Reshaping an antibody Fv against an Enterobacterales excisionase

A surface that mixes long, charged side chains with broad aromatic rings asks two things of an antibody. Charges that lose their water need polar partners, while the rings are best covered by close, nonpolar packing. This site on an excisionase from Enterobacterales poses both problems, on short helices and their neighboring loops.

The target sequence is MDDILLTSDLTSRYKISRKTLWSWQSTETMPRGFAKPFPAPDFPGNPNRWKSESVKEWEGVKQPIN

The starting antibody Fv is VH: EVKLEESGGGLVQPGGSMKLSCATSGFTSDAVLMDWVRQSPEKGLEWVAEIQDKIRSYATYYAESVKGRFTISRDDSKRRVYLQMNTLRAEDTGIYYCTGGTPLDGEYEYWGQGTLVTVSA VL: DVVMTQTPLSLPVSLGNQASISCRSSQSLVDKYGNNMLHWYLQKPGQSPKLLIYKASNRASGVPDRFSGSGSGTDFTLKISRVEAEDLGVYFCSQDLGDYLTFGSGTKLEIK

Predicted complex (target, then binder):
Amino acid sequence: MDDILLTSDLTSRYKISRKTLWSWQSTETMPRGFAKPFPAPDFPGNPNRWKSESVKEWEGVKQPIN
Amino acid sequence: EVKLEESGGGLVQPGGSMKLSCATSGFTSDAVLMDWVRQSPEKGLEWVAEIQDKIRSYATYYAESVKGRFTISRDDSKRRVYLQMNTLRAEDTGIYYCTGGTPLDGEYEYWGQGTLVTVSA
Amino acid sequence: DVVMTQTPLSLPVSLGNQASISCRSSQSLVDKYGNNMLHWYLQKPGQSPKLLIYKASNRASGVPDRFSGSGSGTDFTLKISRVEAEDLGVYFCSQDLGDYLTFGSGTKLEIK
């Protein structure tokens, strides 16, 4: 069973601001070391919801070493 | 040149509703976050709500004091951001600013002139 | 919520003198990248707030170099090296590391 993560769970998990999480979500704004953008919410809405599985899959992608 | 212009403020009775509008122009990117911030003598500056761009699924965020009563929305084709305010209370009185930008350019870099909302019997 | 405490609430100053304004947060404002997510705004009389300093020490575009920000973690300072009449108004600190954006109560800079 997948746990659901909210934006506040993600900002706490990564110790980042909401605006930093915003930047991660697009290839045009993400940091140069990212292999791919942070995933779109599995369930868009108010609030946006991510499955922990989707987040862990993204975390598992190796990032280029700069 | 970026310009933000609020409208729709005025006098309203407690329990009433009001919709604010913010006309936006001059942004060179669609990746723009838009916020409402209000100001009163009693509480100073108080963040109210934020709406994010299309790529971020128009994510919305609200201060706890307005959750369930206020709704932020945007219409990119009209270049407008809205704040629908329901079940208004005396403590909602203040000057409402729309503000925004991209985090790449700075935090709350662009502000409108504000629109006054007065909630009074 | 992250509480922002500004001191002093009122700061009378003679023109040409230095002014120093303090902002303290209830939690560390350092993010994953080492940035201090603390910002300063100036609201001149009759105007909306304008960004002055972002991420503790970076001057926004068009801000004179007599304004400087410093500090880290929970304690931050805004300094104005030689106060001019156009610098008068209310200075606010803010943070955006937490889930809710919060502002300090403001410091009114006024002529002594």

All structures and binding outcomes here come from prediction, and none from measurement. Antibody residues carry VH or VL and are numbered sequentially along each chain; residues without a chain label are the target's. Each candidate is compared with the reference, the best design so far.

Initially, VH CDR-H1, CDR-H2 and CDR-H3 gather around Trp22. VH Glu50 forms a salt bridge with Arg18, while VH Glu107 and VL Asp96 pair with Lys19. VL CDR-L1 lies along Lys15, Ile16 and Trp24.

The first candidate, VH Glu50Gln with VH Ser57His, scores below the reference. Both changes are in CDR-H2. VH His57 packs against Pro41 and Pro44, which the serine only grazed, but VH Gln50 turns the salt bridge with Arg18 into a neutral hydrogen bond. The missing charge may cost more than the packing returns.

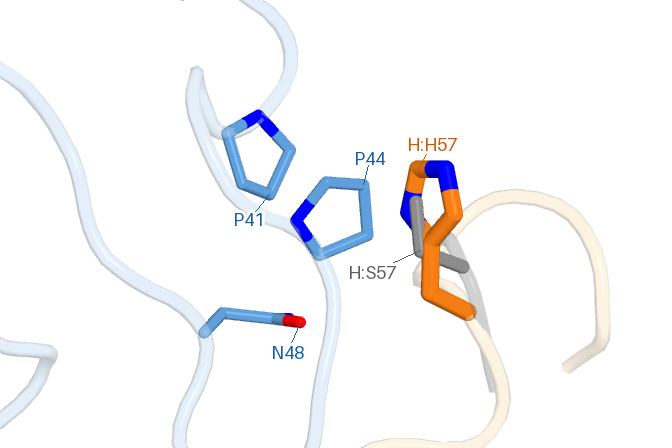
VH Ser57His near Pro41, Pro44 and Asn48, with the old side chain gray, the new one orange and target residues blue. Throughout, dashed lines are the polar contacts of just the one model drawn; the text goes by what most predictions agree on, which may be fewer bonds.

Combining VH Ala31Asn, VH Leu33Pro and VH Glu107Pro gives a predicted loss. In CDR-H1, VH Asn31 loosens the alanine's contact with Trp22, and VH Pro33 keeps Trp22 but leaves Lys19. That lysine gains hydrogen bonds from the CDR-H3 backbone but loses its bridges to VH Glu107 and VL Asp96, probably a poor exchange.

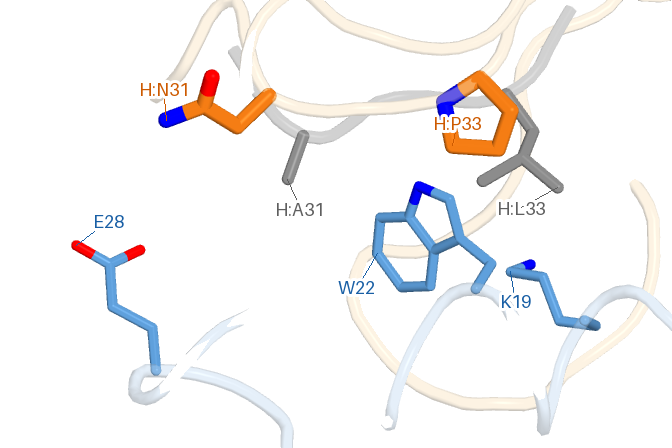
VH Leu33Pro and VH Ala31Asn with Lys19, Trp22 and Glu28.

VH Ala59Thr with VH Thr102Trp is strongly disfavored by the calculation. VH Thr59 adds packing and a hydrogen bond at Asn48, but the CDR-H3 tryptophan finds no stable partner where threonine brushed Trp22. The VL Asp96 bridge to Lys19 also disappears. The bulky ring may disturb the loop, though the contacts hardly explain so large a drop.

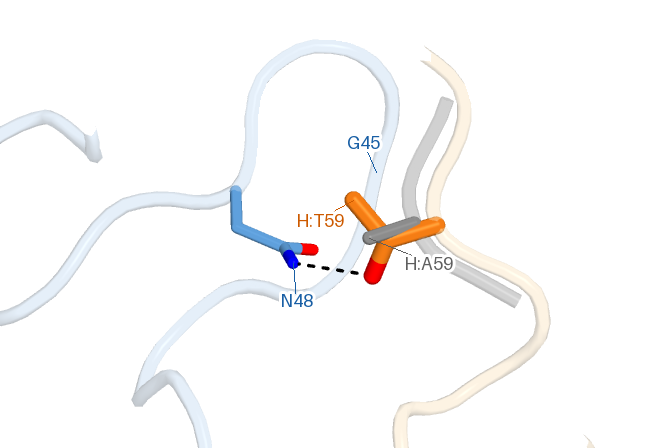
VH Ala59Thr beside Gly45 and Asn48.

The pair VH Gln52Glu and VH Pro103Asn is expected to reduce affinity. VH Glu52 still lies against Trp22, now bringing a charge to the ring. In CDR-H3, VH Asn103 gives up the proline's packing on Lys19 and Trp22, and the VH Glu107 bridge is lost. Uncovering that patch is a plausible cost, despite new contacts elsewhere.

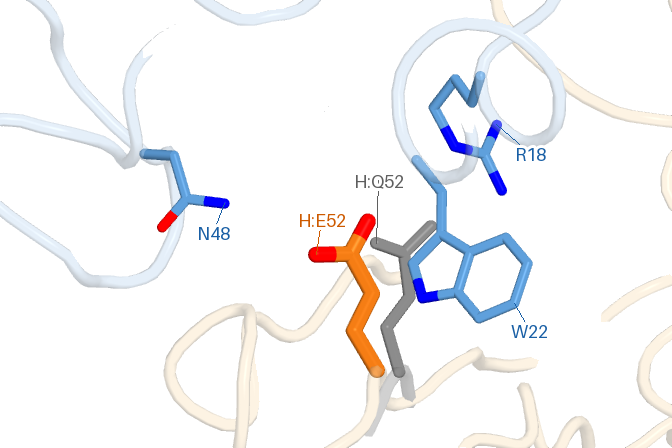
VH Gln52Glu with Arg18, Trp22 and Asn48.

With VH Arg56Met and VL Leu97Met, the predicted loss is large. VH Arg56 in CDR-H2 packed along Trp22 and Gln25 and hydrogen bonded to Thr29 and the Trp22 backbone, while VL Leu97 in CDR-L3 covered Ile16. The new complex cannot be placed reliably. Methionine lacks arginine's hydrogen bond donors, which makes VH position 56 a reasonable suspect.

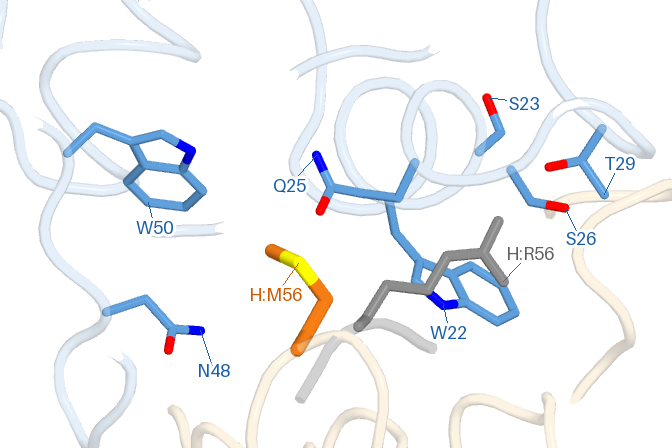
VH Arg56Met among Trp22, Ser23, Gln25, Ser26, Thr29, Asn48 and Trp50.

VH Ser57Thr plus VL Tyr33His scores about level with the reference, which stays. VH Thr57 gains packing on Pro41 and a hydrogen bond to Asn48. In CDR-L1, VL His33 trades the tyrosine's hydrogen bond to Trp24 for contact with Ile65. These effects may cancel, or each may be small.

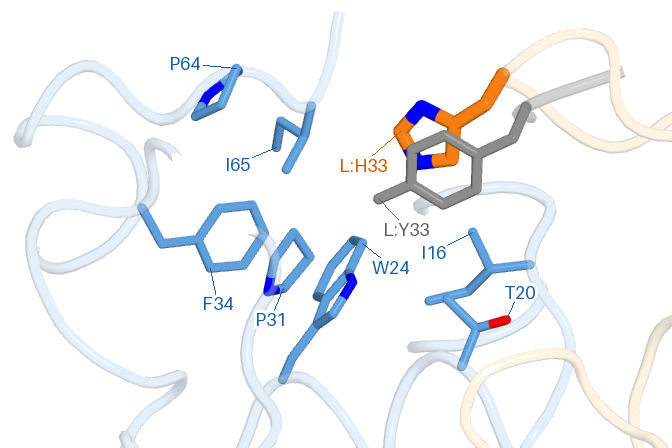
VL Tyr33His with Ile16, Thr20, Trp24, Pro31, Phe34, Pro64 and Ile65.

Introducing VH Glu107Tyr and VL Asp96Tyr puts the candidate far below the reference. These CDR-H3 and CDR-L3 carboxylates both paired with Lys19, and with tyrosines in their place no trustworthy binding arrangement emerges. Removing both charges while crowding the lysine with rings is a likely explanation.

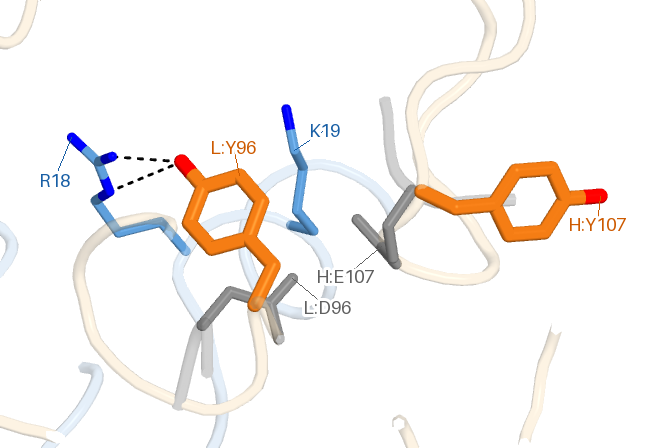
VL Asp96Tyr and VH Glu107Tyr near Arg18 and Lys19.

VH Ile55Val with VL Leu97Ile leaves predicted affinity essentially unchanged, and neither is kept. VH position 55 only skims Gln25 and Ser26 either way. VL Ile97 exchanges packing on Ile16 for a backbone hydrogen bond with Ser17. The VH Glu107 bridge also goes, suggesting that this particular partner for Lys19 is dispensable.

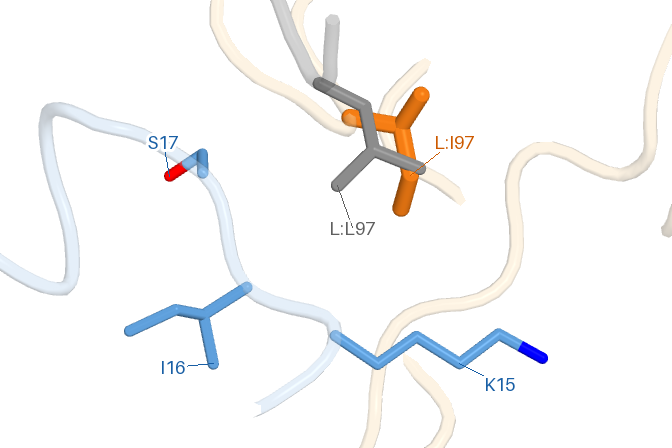
VL Leu97Ile alongside Lys15, Ile16 and Ser17.

The combination of VH Ser57Asn and VL Asp99Trp scores above the reference. In CDR-L3, the aspartate touched Ser8 and hydrogen bonded to Thr11. The tryptophan forgoes that bond but spreads over Thr7, Ser8 and Arg18, retaining the backbone hydrogen bond to Arg18. An indole suits the flat face and aliphatic stem of arginine, and seems the likelier contributor because VH Asn57 makes only glancing contact. Lys19 meanwhile swaps its VH Glu107 bridge for a hydrogen bond from VH Tyr108. Both mutations enter the reference.

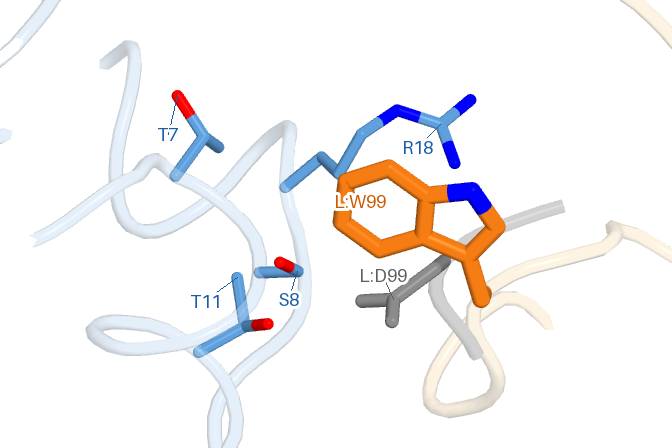
VL Asp99Trp with Thr7, Ser8, Thr11 and Arg18.

In CDR-L1, VL Lys32Ser and VL Tyr33Leu together bring a predicted gain. VL Ser32 sheds the lysine's packing on Tyr14 and Lys15, keeps the backbone hydrogen bond with Lys15, and adds bonds to the backbones of Tyr14 and Asn66. VL Leu33 packs on Trp24 and Ile65 as tyrosine did, without its hydrogen bond. Smaller side chains may let the loop settle closer, and removing a positive charge beside Lys15 could help. This candidate becomes the reference.

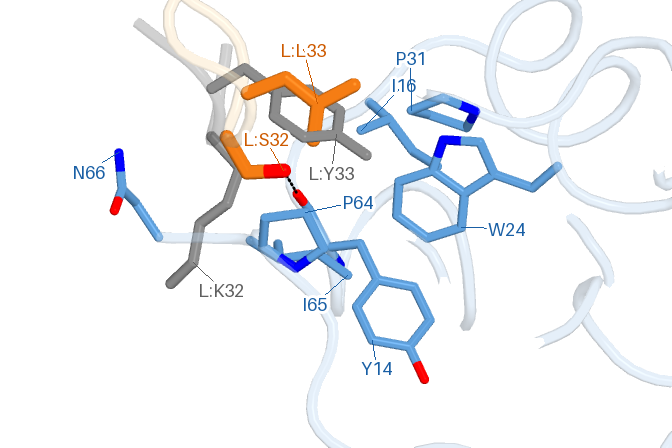
VL Tyr33Leu and VL Lys32Ser with Tyr14, Ile16, Trp24, Pro31, Pro64, Ile65 and Asn66.

The calculation disfavors VH Pro103Tyr with VL Asp96His. VH Tyr103 preserves the proline's packing on Lys19 and Trp22. VL Asp96 is only marginally in contact in this reference, and the histidine merely brushes Ser17. The contacts explain little, although losing a negative charge near Lys19 could matter even without a direct bridge.

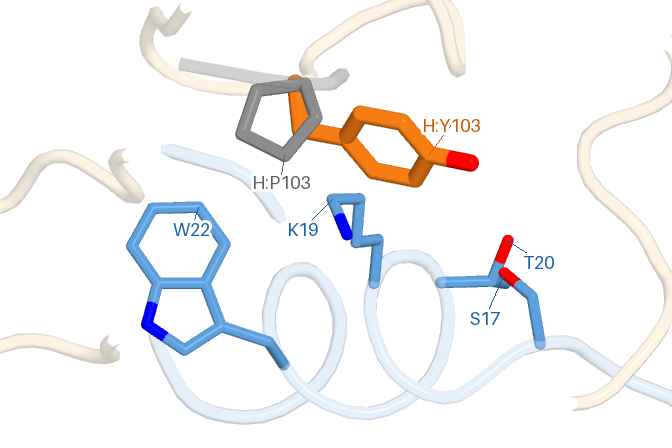
VH Pro103Tyr near Ser17, Lys19, Thr20 and Trp22.

VH Leu104Val with VL Asp31Leu is expected to reduce affinity sharply. In CDR-H3, VH Val104 abandons the leucine's packing on Thr29 and makes a backbone hydrogen bond to Thr20. VL Leu31 packs against Lys15 and Ile16, which the aspartate scarcely reached, but its neighbor VL Leu33 comes off Trp24. Both loops seem to shift, so added hydrophobic contact in one spot may displace useful packing in another.

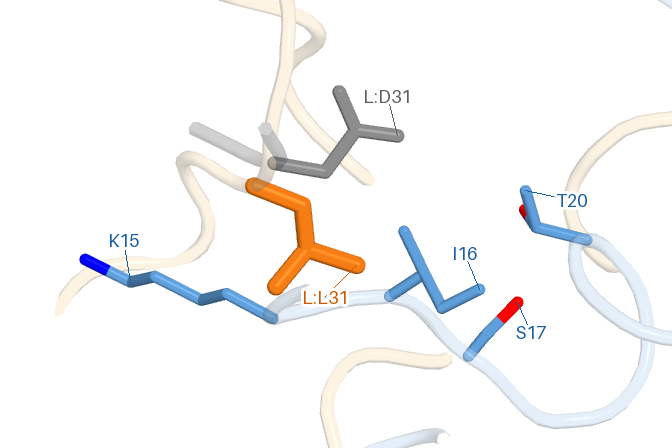
VL Asp31Leu with Lys15, Ile16, Ser17 and Thr20.

A candidate carrying VH Ala31Lys, VH Gly101Phe and VH Pro103Asn shows no clear predicted change and is not retained. VH Lys31 forms a salt bridge with Glu28, where alanine only grazed Trp22. In CDR-H3, VH Phe101 packs on Lys19 and Trp22 from a position that had no lasting contact, while VH Asn103 largely withdraws from them. The ring apparently takes over the proline's job.

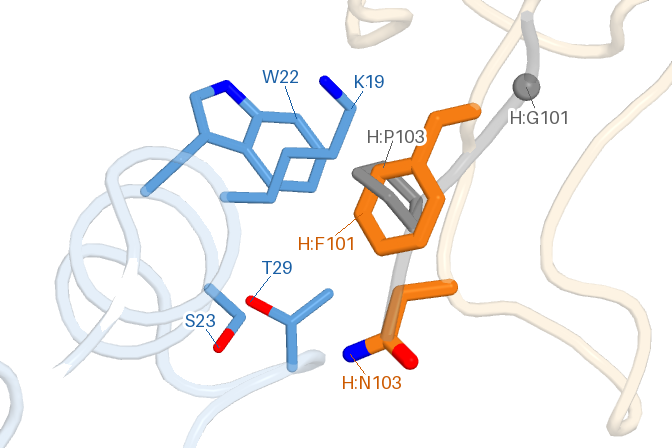
VH Pro103Asn and VH Gly101Phe with Lys19, Trp22, Ser23 and Thr29.

For VH Pro103Lys with VL Leu101Phe, the result is a predicted loss. The CDR-L3 phenylalanine packs against Arg18 and Lys19 more fully than leucine did, but VH Lys103 makes no persistent contact. The proline's cover on Trp22 is not replaced, and a positive charge near this basic helix may also be unwelcome.

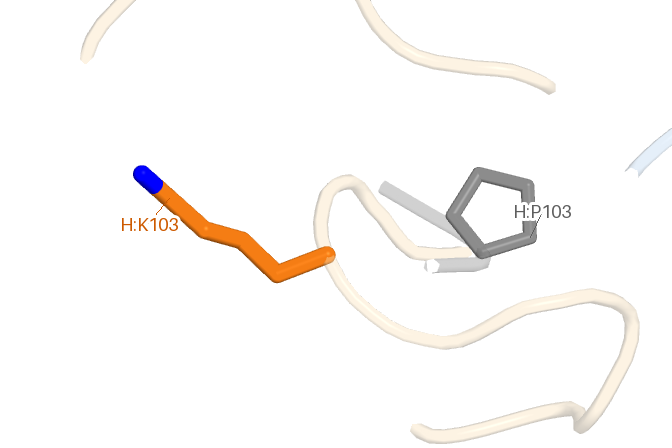
VH Pro103Lys, with the old binder overlaid on the new pose and no target residue close enough to draw.

Together, VH Gly101Phe, VH Pro103Asn and VL Val30Leu are expected to enhance affinity. VH Phe101 again covers Lys19 and Trp22, and this time VH Asn103 packs on Thr29 and hydrogen bonds to its backbone. VH Ser29, VH Ile55 and VH Arg56 gain contacts with Glu28, Ser26 and Thr29, respectively, although Lys19 loses the bridges it had acquired from VH Asp35 and VH Glu50. VL position 30 has no steady target contact before or after. Since the same CDR-H3 pair was neutral alongside VH Ala31Lys, either that lysine offset a benefit or VL Leu30 helps indirectly. All three mutations are carried forward.

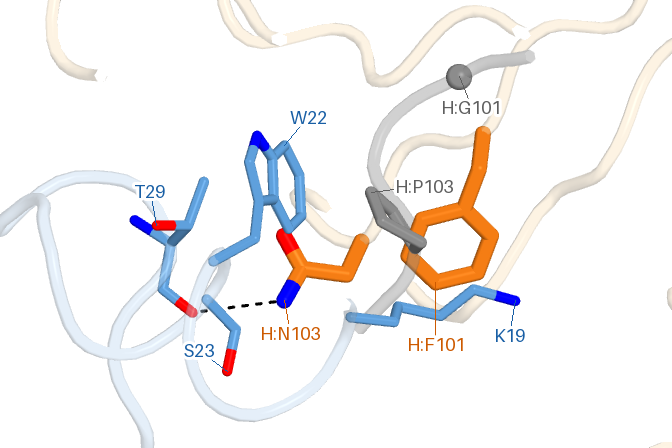
VH Pro103Asn and VH Gly101Phe with Lys19, Trp22, Ser23 and Thr29, the old binder overlaid on the new pose.

VH Glu50Val with VH Arg56Tyr scores far below the reference. VH Val50 touches Arg18 but cannot pair with its charge. VH Tyr56 keeps the packing on Trp22 and Gln25 and finds backbone partners, yet loses the bonds to Thr29 and Asn48. Neighboring contacts with Ser26 and Glu28 also go. Both positions have now been altered in earlier losing candidates too, which suggests that they matter, though neither was changed alone.

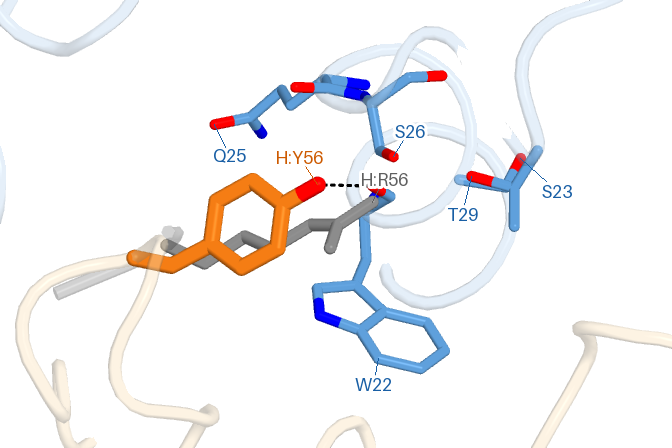
VH Arg56Tyr with Trp22, Ser23, Gln25, Ser26 and Thr29.

The best design overall carries VH Ser57Asn, Gly101Phe and Pro103Asn, with VL Val30Leu, Lys32Ser, Tyr33Leu and Asp99Trp. It scores far above the starting Fv, and its interface is predicted with confidence.

Its sequence is VH: EVKLEESGGGLVQPGGSMKLSCATSGFTSDAVLMDWVRQSPEKGLEWVAEIQDKIRNYATYYAESVKGRFTISRDDSKRRVYLQMNTLRAEDTGIYYCTGFTNLDGEYEYWGQGTLVTVSA VL: DVVMTQTPLSLPVSLGNQASISCRSSQSLLDSLGNNMLHWYLQKPGQSPKLLIYKASNRASGVPDRFSGSGSGTDFTLKISRVEAEDLGVYFCSQDLGWYLTFGSGTKLEIK

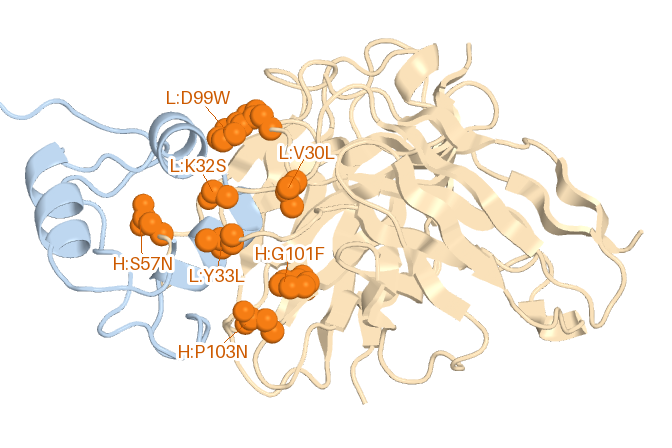
The final complex, with the target pale blue, the binder pale orange and side chains that differ from the start as orange spheres.

On this target, the predictions favor nonpolar cover over Lys19 and Trp22, supplied by VH Leu33 and VH Phe101, with carboxylates nearby: VH Glu50 for Arg18 and VL Asp96 for Lys19. They favor an aromatic ring at VL position 99 against Thr7, Ser8 and Arg18, a small polar residue at VL 32 for the backbone of Tyr14 and Lys15, and leucine at VL 33 against Ile16, Trp24 and Ile65. Along the other edge, VH Arg56 combines packing with hydrogen bonds, VH Asn57 reaches Gly45 and Asn48, and VH Asn103 and VH Leu104 meet Thr29.

The calculations argue against neutralizing VH Glu50 or VL Asp96, replacing VH Arg56, placing tryptophan at VH 102, or removing VH Pro103 without other cover for Trp22. Because the mutations came in groups, these preferences are best supported in the combinations tried.